# A minibinder interface on a bacterial SnoaL-like protein

A lone tyrosine lay among the alanines and valines of a largely helical site on the target, a bacterial SnoaL-like domain-containing protein. A minibinder of 65 residues was modelled against this site, and each of its mutants was compared with the baseline, the best design up to that point. All structures and binding effects described here were computed, and none was measured in a laboratory.

Target sequence: MHIDAAAFSADWVRAWNEHDVDAVLEHFDDEVVFTSPVALKVAPQTGGVVRGKAALREYWTAALAGIPDLRFTVERVYQGIDTVVIAYRNQNGGLVSEVLRFNDAGLVVEGHGTYAPADTAS

Starting binder sequence: MNDIDVDFVEEYAKDGRALFMILRFVFDDLDEVEERIEELRKESKDEELYEEALKIVKEVKEERR

Computed backbone of the complex, before any changes:
């Protein structure tokens, strides 16, 4: 499978910056699993694991409602075999790496929001 | 005017989980989340939405102990 990481990330960031959650989700499989330490904080019943496109829509709709100035700037994009990593800065300058794995249909089936630990020598 | 009033919340938060999520994206402090829920509750006819969200706040606070 060949995912054009540059094309995907350009559309991904455009959709986010338009605050168009459905445009973001067009890239995602109905059975997607998305993990994030942020989900652990804001949706603790998930344990940080958001399962299914419907739950992910609710989670990201809440994010846009709570962060009306949300805006991402892509800094780097990494292309693997079936995986893309998007390193971006959020509206506050926070650095995030989004790890996305695609299925054979070219849809995201697994995603992980990841953050550099503040107190580690990474 | 406040960006998060009763009308805004009830349009976007279909249940107490969604309300908690929205406010947790806004506020890092669980005490602020709780205070905001109580303020919104006073202006609303929908007791169940806010009671559900308050239950979640209390569960999260208890877990941190």
């Amino acid at each position: 499978m060949h995912i054009d990481a540059a094309a995907f990330s350009a559309d991904w960031v455009r959709a986010w910056n338009e605050h168009d959650v459905d445009a973001v989700l067009e890239h995602f499989d109905d059975e997607v699993v998305f993990t994030s330490p942020v989900a652990l904080k804001v949706a603790p019943q998930t344990g940080g694991v958001v399962r299914g496109k419907a739950a992910l829509r609710e989670y990201w709709t809440a994010a846009l409602a709570g962060i009306p100035d949300l805006r991402f700037t892509v800094e780097r994009v990494y292309q693997g075999i079936d995986t893309v990593v998007i390193a971006y800065r959020n509206q506050n300058g926070g650095l995030v790496s989004e790890v996305l794995r695609f299925n054979d249909a070219g849809l995201v089936v697994e995603g992980h929001g990841t953050y550099a630990p503040a107190d580690t020598a990474s | 005017m406040n960006d998060i009033d009763v009308d805004f919340v009830e349009e976007y938060a279909k249940d107490g989980r969604a309300l908690f999520m929205i406010l947790r994206f806004v506020f890092d402090d669980l005490d602020e989340v709780e205070e905001r829920i109580e303020e919104l509750r006073k202006e609303s006819k929908d007791e169940e939405l806010y009671e559900e969200a308050l239950k979640i706040v209390k569960e999260v606070k208890e877990e941190r102990r």

## The second helix and its surroundings

In the starting model, the binder's second helix supplied most of the interface. Its M21 and F25 both met target Y59, while its I22 lay against target A62 and A65.

The predicted result of R17T/M21E was a large setback. Binder R17 had rested against target Q45, and M21 against target V42, A43, Y59 and A62, but the mutant could not be placed reliably on the target. Glutamate probably suited this nonpolar patch poorly, since burying a charge is costly, although its effect could not be separated from that of the threonine.

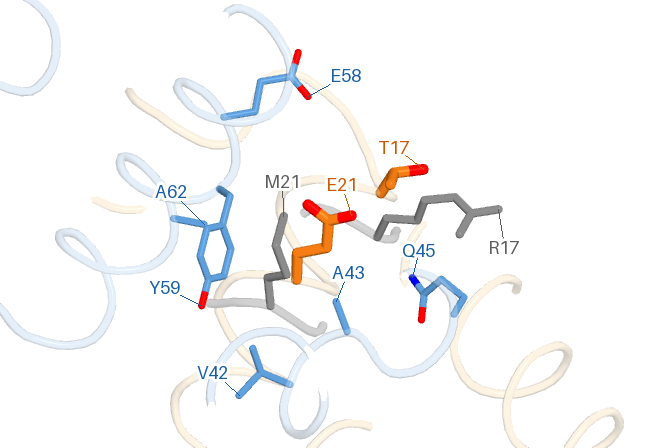
Binder mutations M21E and R17T are shown with target V42, A43, Q45, E58, Y59 and A62, with old side chains in gray, new ones in orange and target residues in blue. In every panel, a dashed line is a polar contact in that particular model; the text counts only contacts that most of the models share.

Incorporating R24D/D28Y was predicted to reduce affinity sharply. Binder R24 had touched target K41 and V42, bringing two positive charges together, while binder D28 had formed a salt bridge with K41. No dependable binding mode remained. Aspartate at position 24 might have complemented the lysine, but the paired mutations removed both the existing bridge and a long packing side chain, which may have outweighed any benefit.

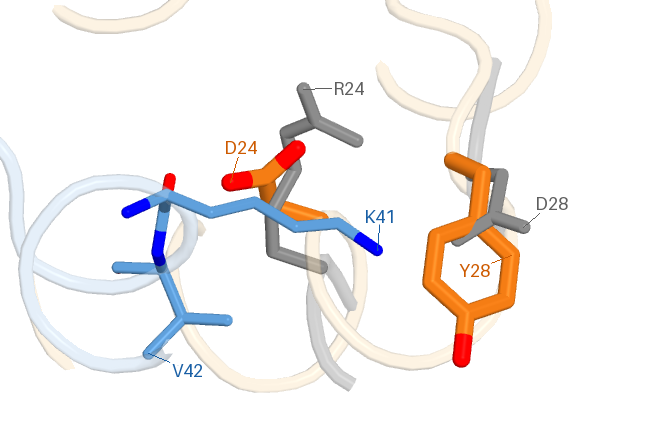
R24D/D28Y is overlaid on the baseline pose beside target K41 and V42.

The computed effect of R17Q/V26T on binding, judged against the baseline, was a large reduction. Binder R17 had contacted target Q45, and V26 had lain against target G66, whereas the mutant's position was uncertain. Threonine resembles valine in shape but carries a hydroxyl that may have lacked a partner there. Either mutation could have been responsible.

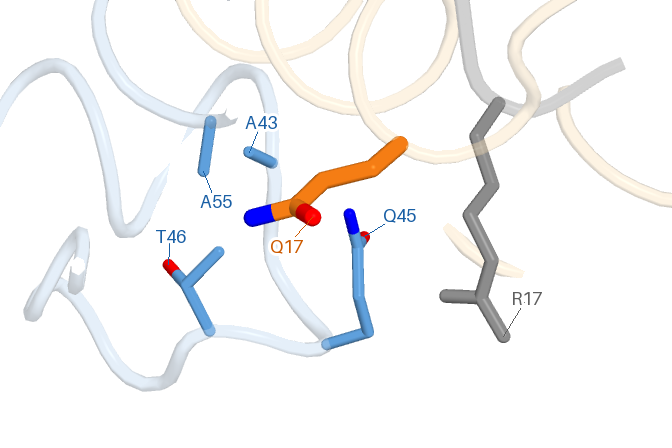
R17Q is superimposed on the baseline pose near target A43, Q45, T46 and A55.

Once E63L was introduced, the binder was predicted to hold the target far more loosely. Binder E63, in the fourth helix, had made no persistent contact with the target, yet the leucine mutant gave no trustworthy complex. The contacts did not explain this loss.

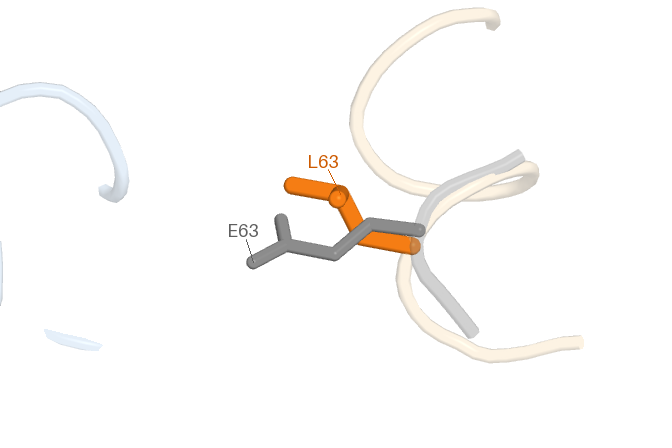
E63L is overlaid on the baseline pose, with no target residue near enough to draw.

Against the baseline, the F27Y mutant lost heavily on predicted affinity. Binder F27 belonged to the second helix but had no stable target partner, and the mutant's placement was unresolved. The added hydroxyl may have disturbed the binder's own packing, although the interface contacts offered no evidence for this.

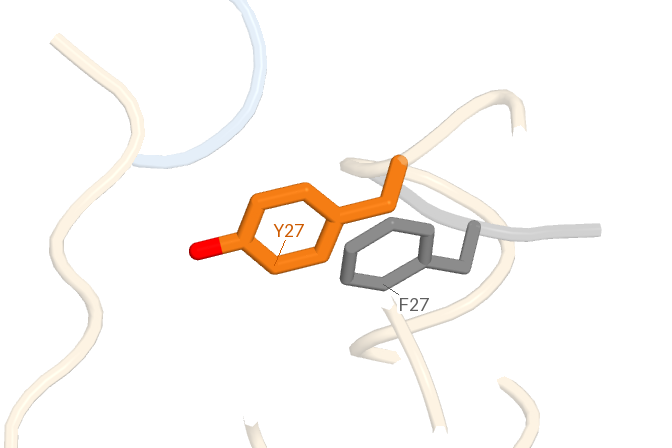
F27Y is shown without target residues, none being within drawing distance.

## The aromatic contacts and position 17

Given R17G/F25Y, the binder was expected to bind much worse. Binder F25 had occupied a hydrophobic patch formed by target V38, V42, Y59, A62, A63 and I67, and R17 had met target Q45. No convincing arrangement replaced these contacts. Tyrosine may have pushed a hydroxyl into nonpolar surroundings, while glycine removed a side chain and may have loosened the helix.

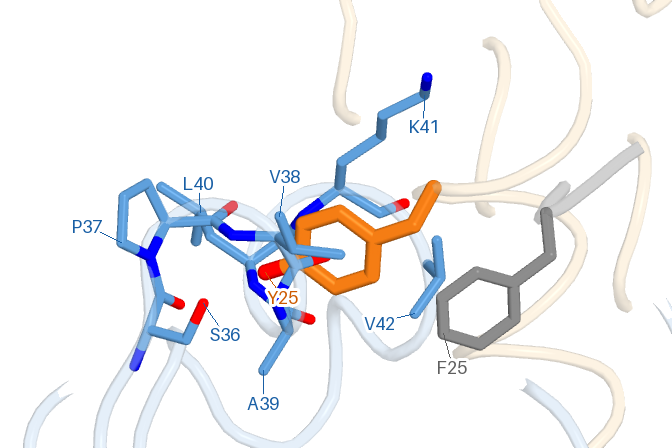
F25Y is laid onto the baseline pose beside the target segment from S36 to V42.

For F25I, the prediction was a setback, though a less severe one. Isoleucine kept position 25 hydrophobic, but the contacts of phenylalanine around target V38, Y59 and I67 gave way to an ill-defined complex. Hydrophobicity alone thus appeared insufficient, perhaps because a shorter, branched side chain could not cover the same surface as the ring.

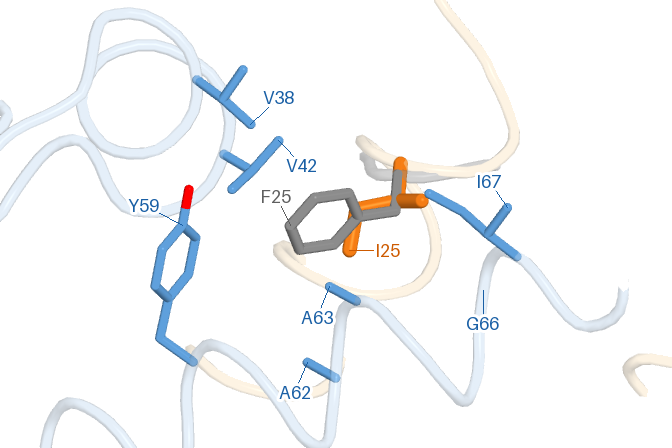
F25I is shown among target V38, V42, Y59, A62, A63, G66 and I67.

Introducing R17L greatly reduced the modelled affinity. The arginine had leaned on target Q45, and with leucine the binder found no reliable orientation. This single mutation showed that position 17 mattered independently. Since leucine is well suited to helices, the loss more plausibly reflected the missing reach or charge of arginine.

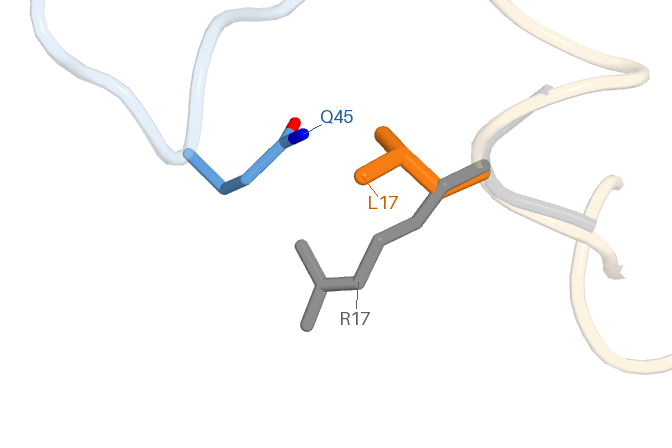
R17L is superimposed on the baseline pose next to target Q45.

Relative to the baseline, the effect of R17P/V26T was a steep fall in predicted binding. The original residues had met target Q45 and G66, respectively, and no new contacts could be assigned with confidence. Proline may have distorted the start of the second helix, but every other mutant lacking R17 had also lost, and V26T could have contributed.

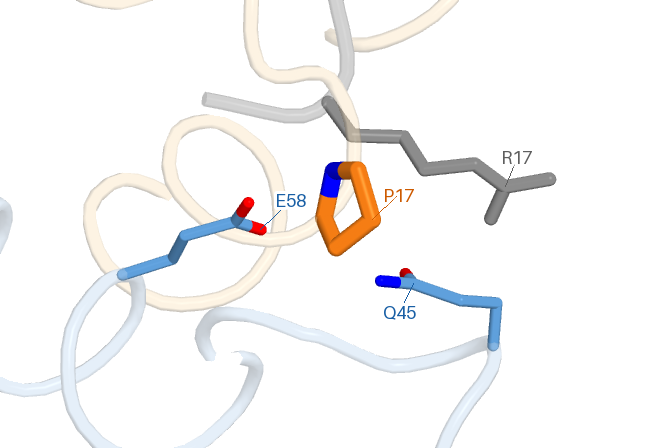
R17P is overlaid on the baseline pose with target Q45 and E58.

With F25W in place, the modelled binder bound far more weakly. Tryptophan preserved aromatic character, yet the fit against target V38, V42, Y59 and their neighbours was not reliably recovered. Together with the isoleucine and tyrosine mutants, this suggested a patch closely matched to the size and shape of phenylalanine.

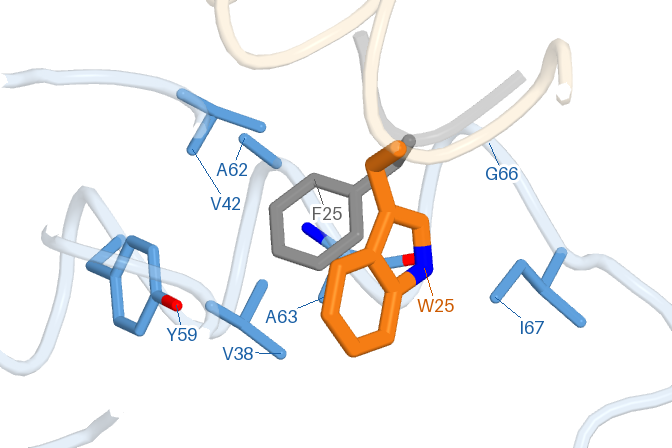
F25W is shown with target V38, V42, Y59, A62, A63, G66 and I67.

The F20I mutant fell far behind the baseline in computed affinity. Binder F20 had covered target V42 and P44, whereas the mutant had no well-supported binding mode. Aromatic rings often stack favorably on proline, and isoleucine presumably could not supply that flat face. The starting design therefore remained the baseline.

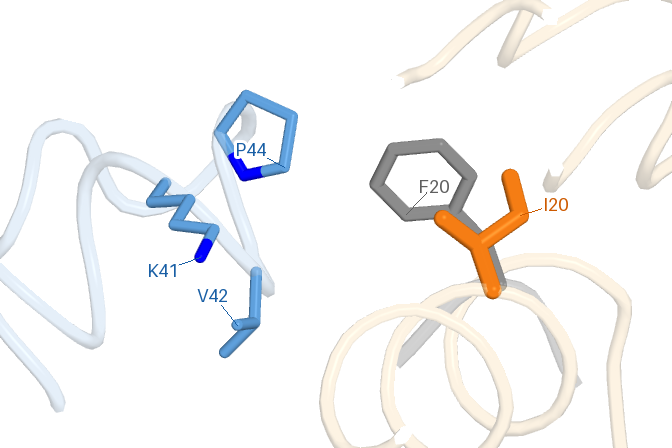
F20I is laid onto the baseline pose beside target K41, V42 and P44.

## The rim around target K41 and E58

When given N2M/R24M, the binder was predicted to bind better, and this mutant became the baseline. Binder M24 kept the contact with target V42 while removing the positive charge beside target K41. In the N-terminal loop, where N2 had lacked a lasting contact, M2 reached target G66 and P68. Binder M21 meanwhile lost its contact with target V42. Relief of repulsion and added nonpolar packing were both plausible causes of the gain, but neither mutation was tested alone.

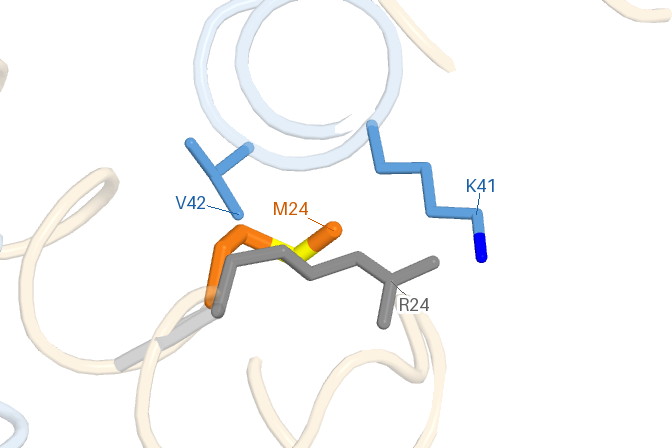
R24M is shown beside target K41 and V42.

The computed result of A18M was an improvement, and the mutation was carried forward. Binder A18, in the second helix, had not engaged the target consistently, whereas methionine lay against target E58 and T61. Its longer, flexible side chain probably filled space that alanine could not reach. The new model also brought binder D15 close to target E58, a potentially repulsive pairing of negative charges.

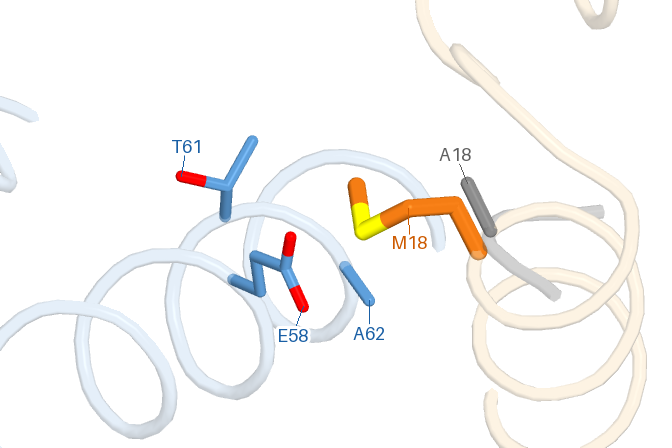
A18M is shown with target E58, T61 and A62.

## The first helix and its neighbours

Adding Y12I/M21E to this baseline was predicted to weaken binding greatly. Binder Y12, in the first helix, had rested on target A65, and M21 by then contacted target A43, E58, Y59 and A62. The mutant could not be positioned with any certainty. Glutamate would have faced both nonpolar surface and the like charge of E58. Both mutants containing M21E fared badly, which implicated it, although each carried a second mutation.

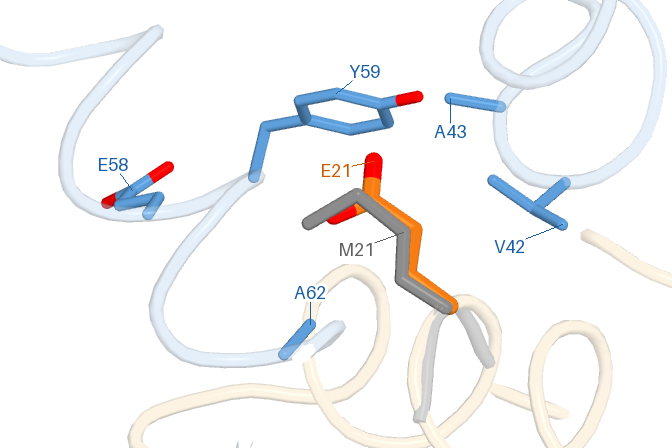
M21E is superimposed on the baseline pose among target V42, A43, E58, Y59 and A62.

Judged against the baseline, the effect of I4L/D15N was a large improvement in predicted binding, and both loop mutations were retained. Binder N15 formed a hydrogen bond with target E58, where D15 had presented a like charge. Asparagine is close to aspartate in size, but its neutral amide can donate a hydrogen bond to a carboxylate. This exchange of repulsion for attraction was the likelier explanation, since neither I4 nor L4 touched the target consistently, but a contribution from I4L could not be excluded.

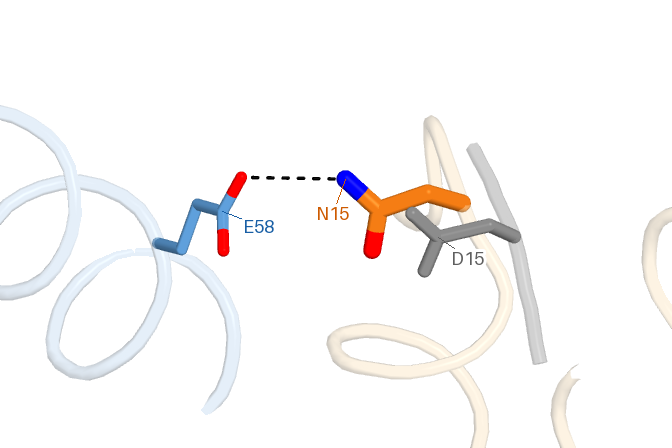
D15N is shown next to target E58.

Once E10D was made, the binder was expected to bind more loosely, and the mutation was discarded. Neither residue at this first-helix position maintained a target contact, so the interface did not account for the result. Aspartate favors helices less than glutamate does and may have destabilized the binder locally.

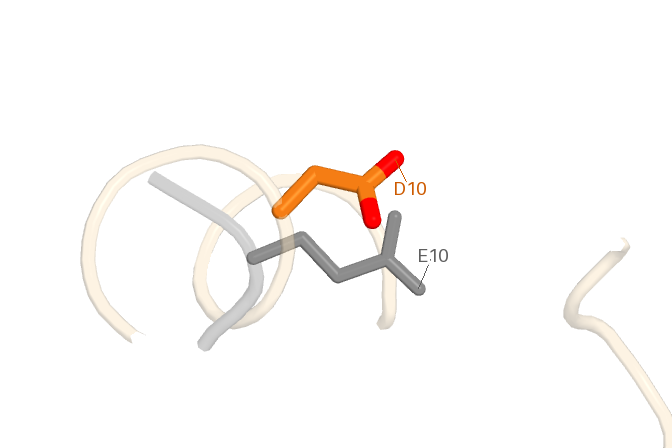
E10D is shown with no target residue close enough to be included.

## The interface as a whole

The best design combined N2M/I4L/D15N/A18M/R24M. It was predicted to bind far better than the starting design, and its interface was modelled with confidence.

Final binder sequence: MMDLDVDFVEEYAKNGRMLFMILMFVFDDLDEVEERIEELRKESKDEELYEEALKIVKEVKEERR

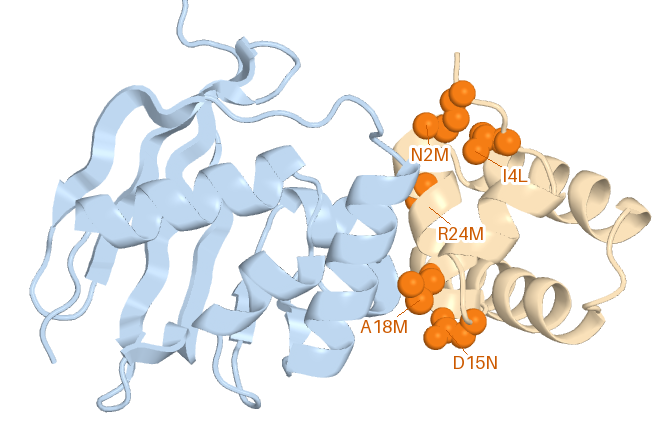
The whole final complex is shown with the target in pale blue, the binder in pale orange and the side chains that differ from the start as orange spheres.

The predictions favored a hydrophobic face on the binder's second helix, with phenylalanine at position 25 against the patch around target Y59 and at position 20 against target P44. Binder M21, I22 and V26 completed that face, while F8 and Y12 met target A65 and V60 met target P44, although none of these was varied alone. Methionine was favored at position 18 and, as a pair, at positions 2 and 24.

At the rim, the models preferred side chains compatible with the target's charges. In the final design, target E58 formed a salt bridge with binder R17 and a hydrogen bond with N15, while target K41 paired with binder D28. The predictions argued against replacing binder R17, F20 or F25 and, less directly, against charge at position 21, polarity at position 26 or like charges beside target K41 and E58. They also disfavored E10D, F27Y and E63L, so a binder position without a target contact was not necessarily free to change.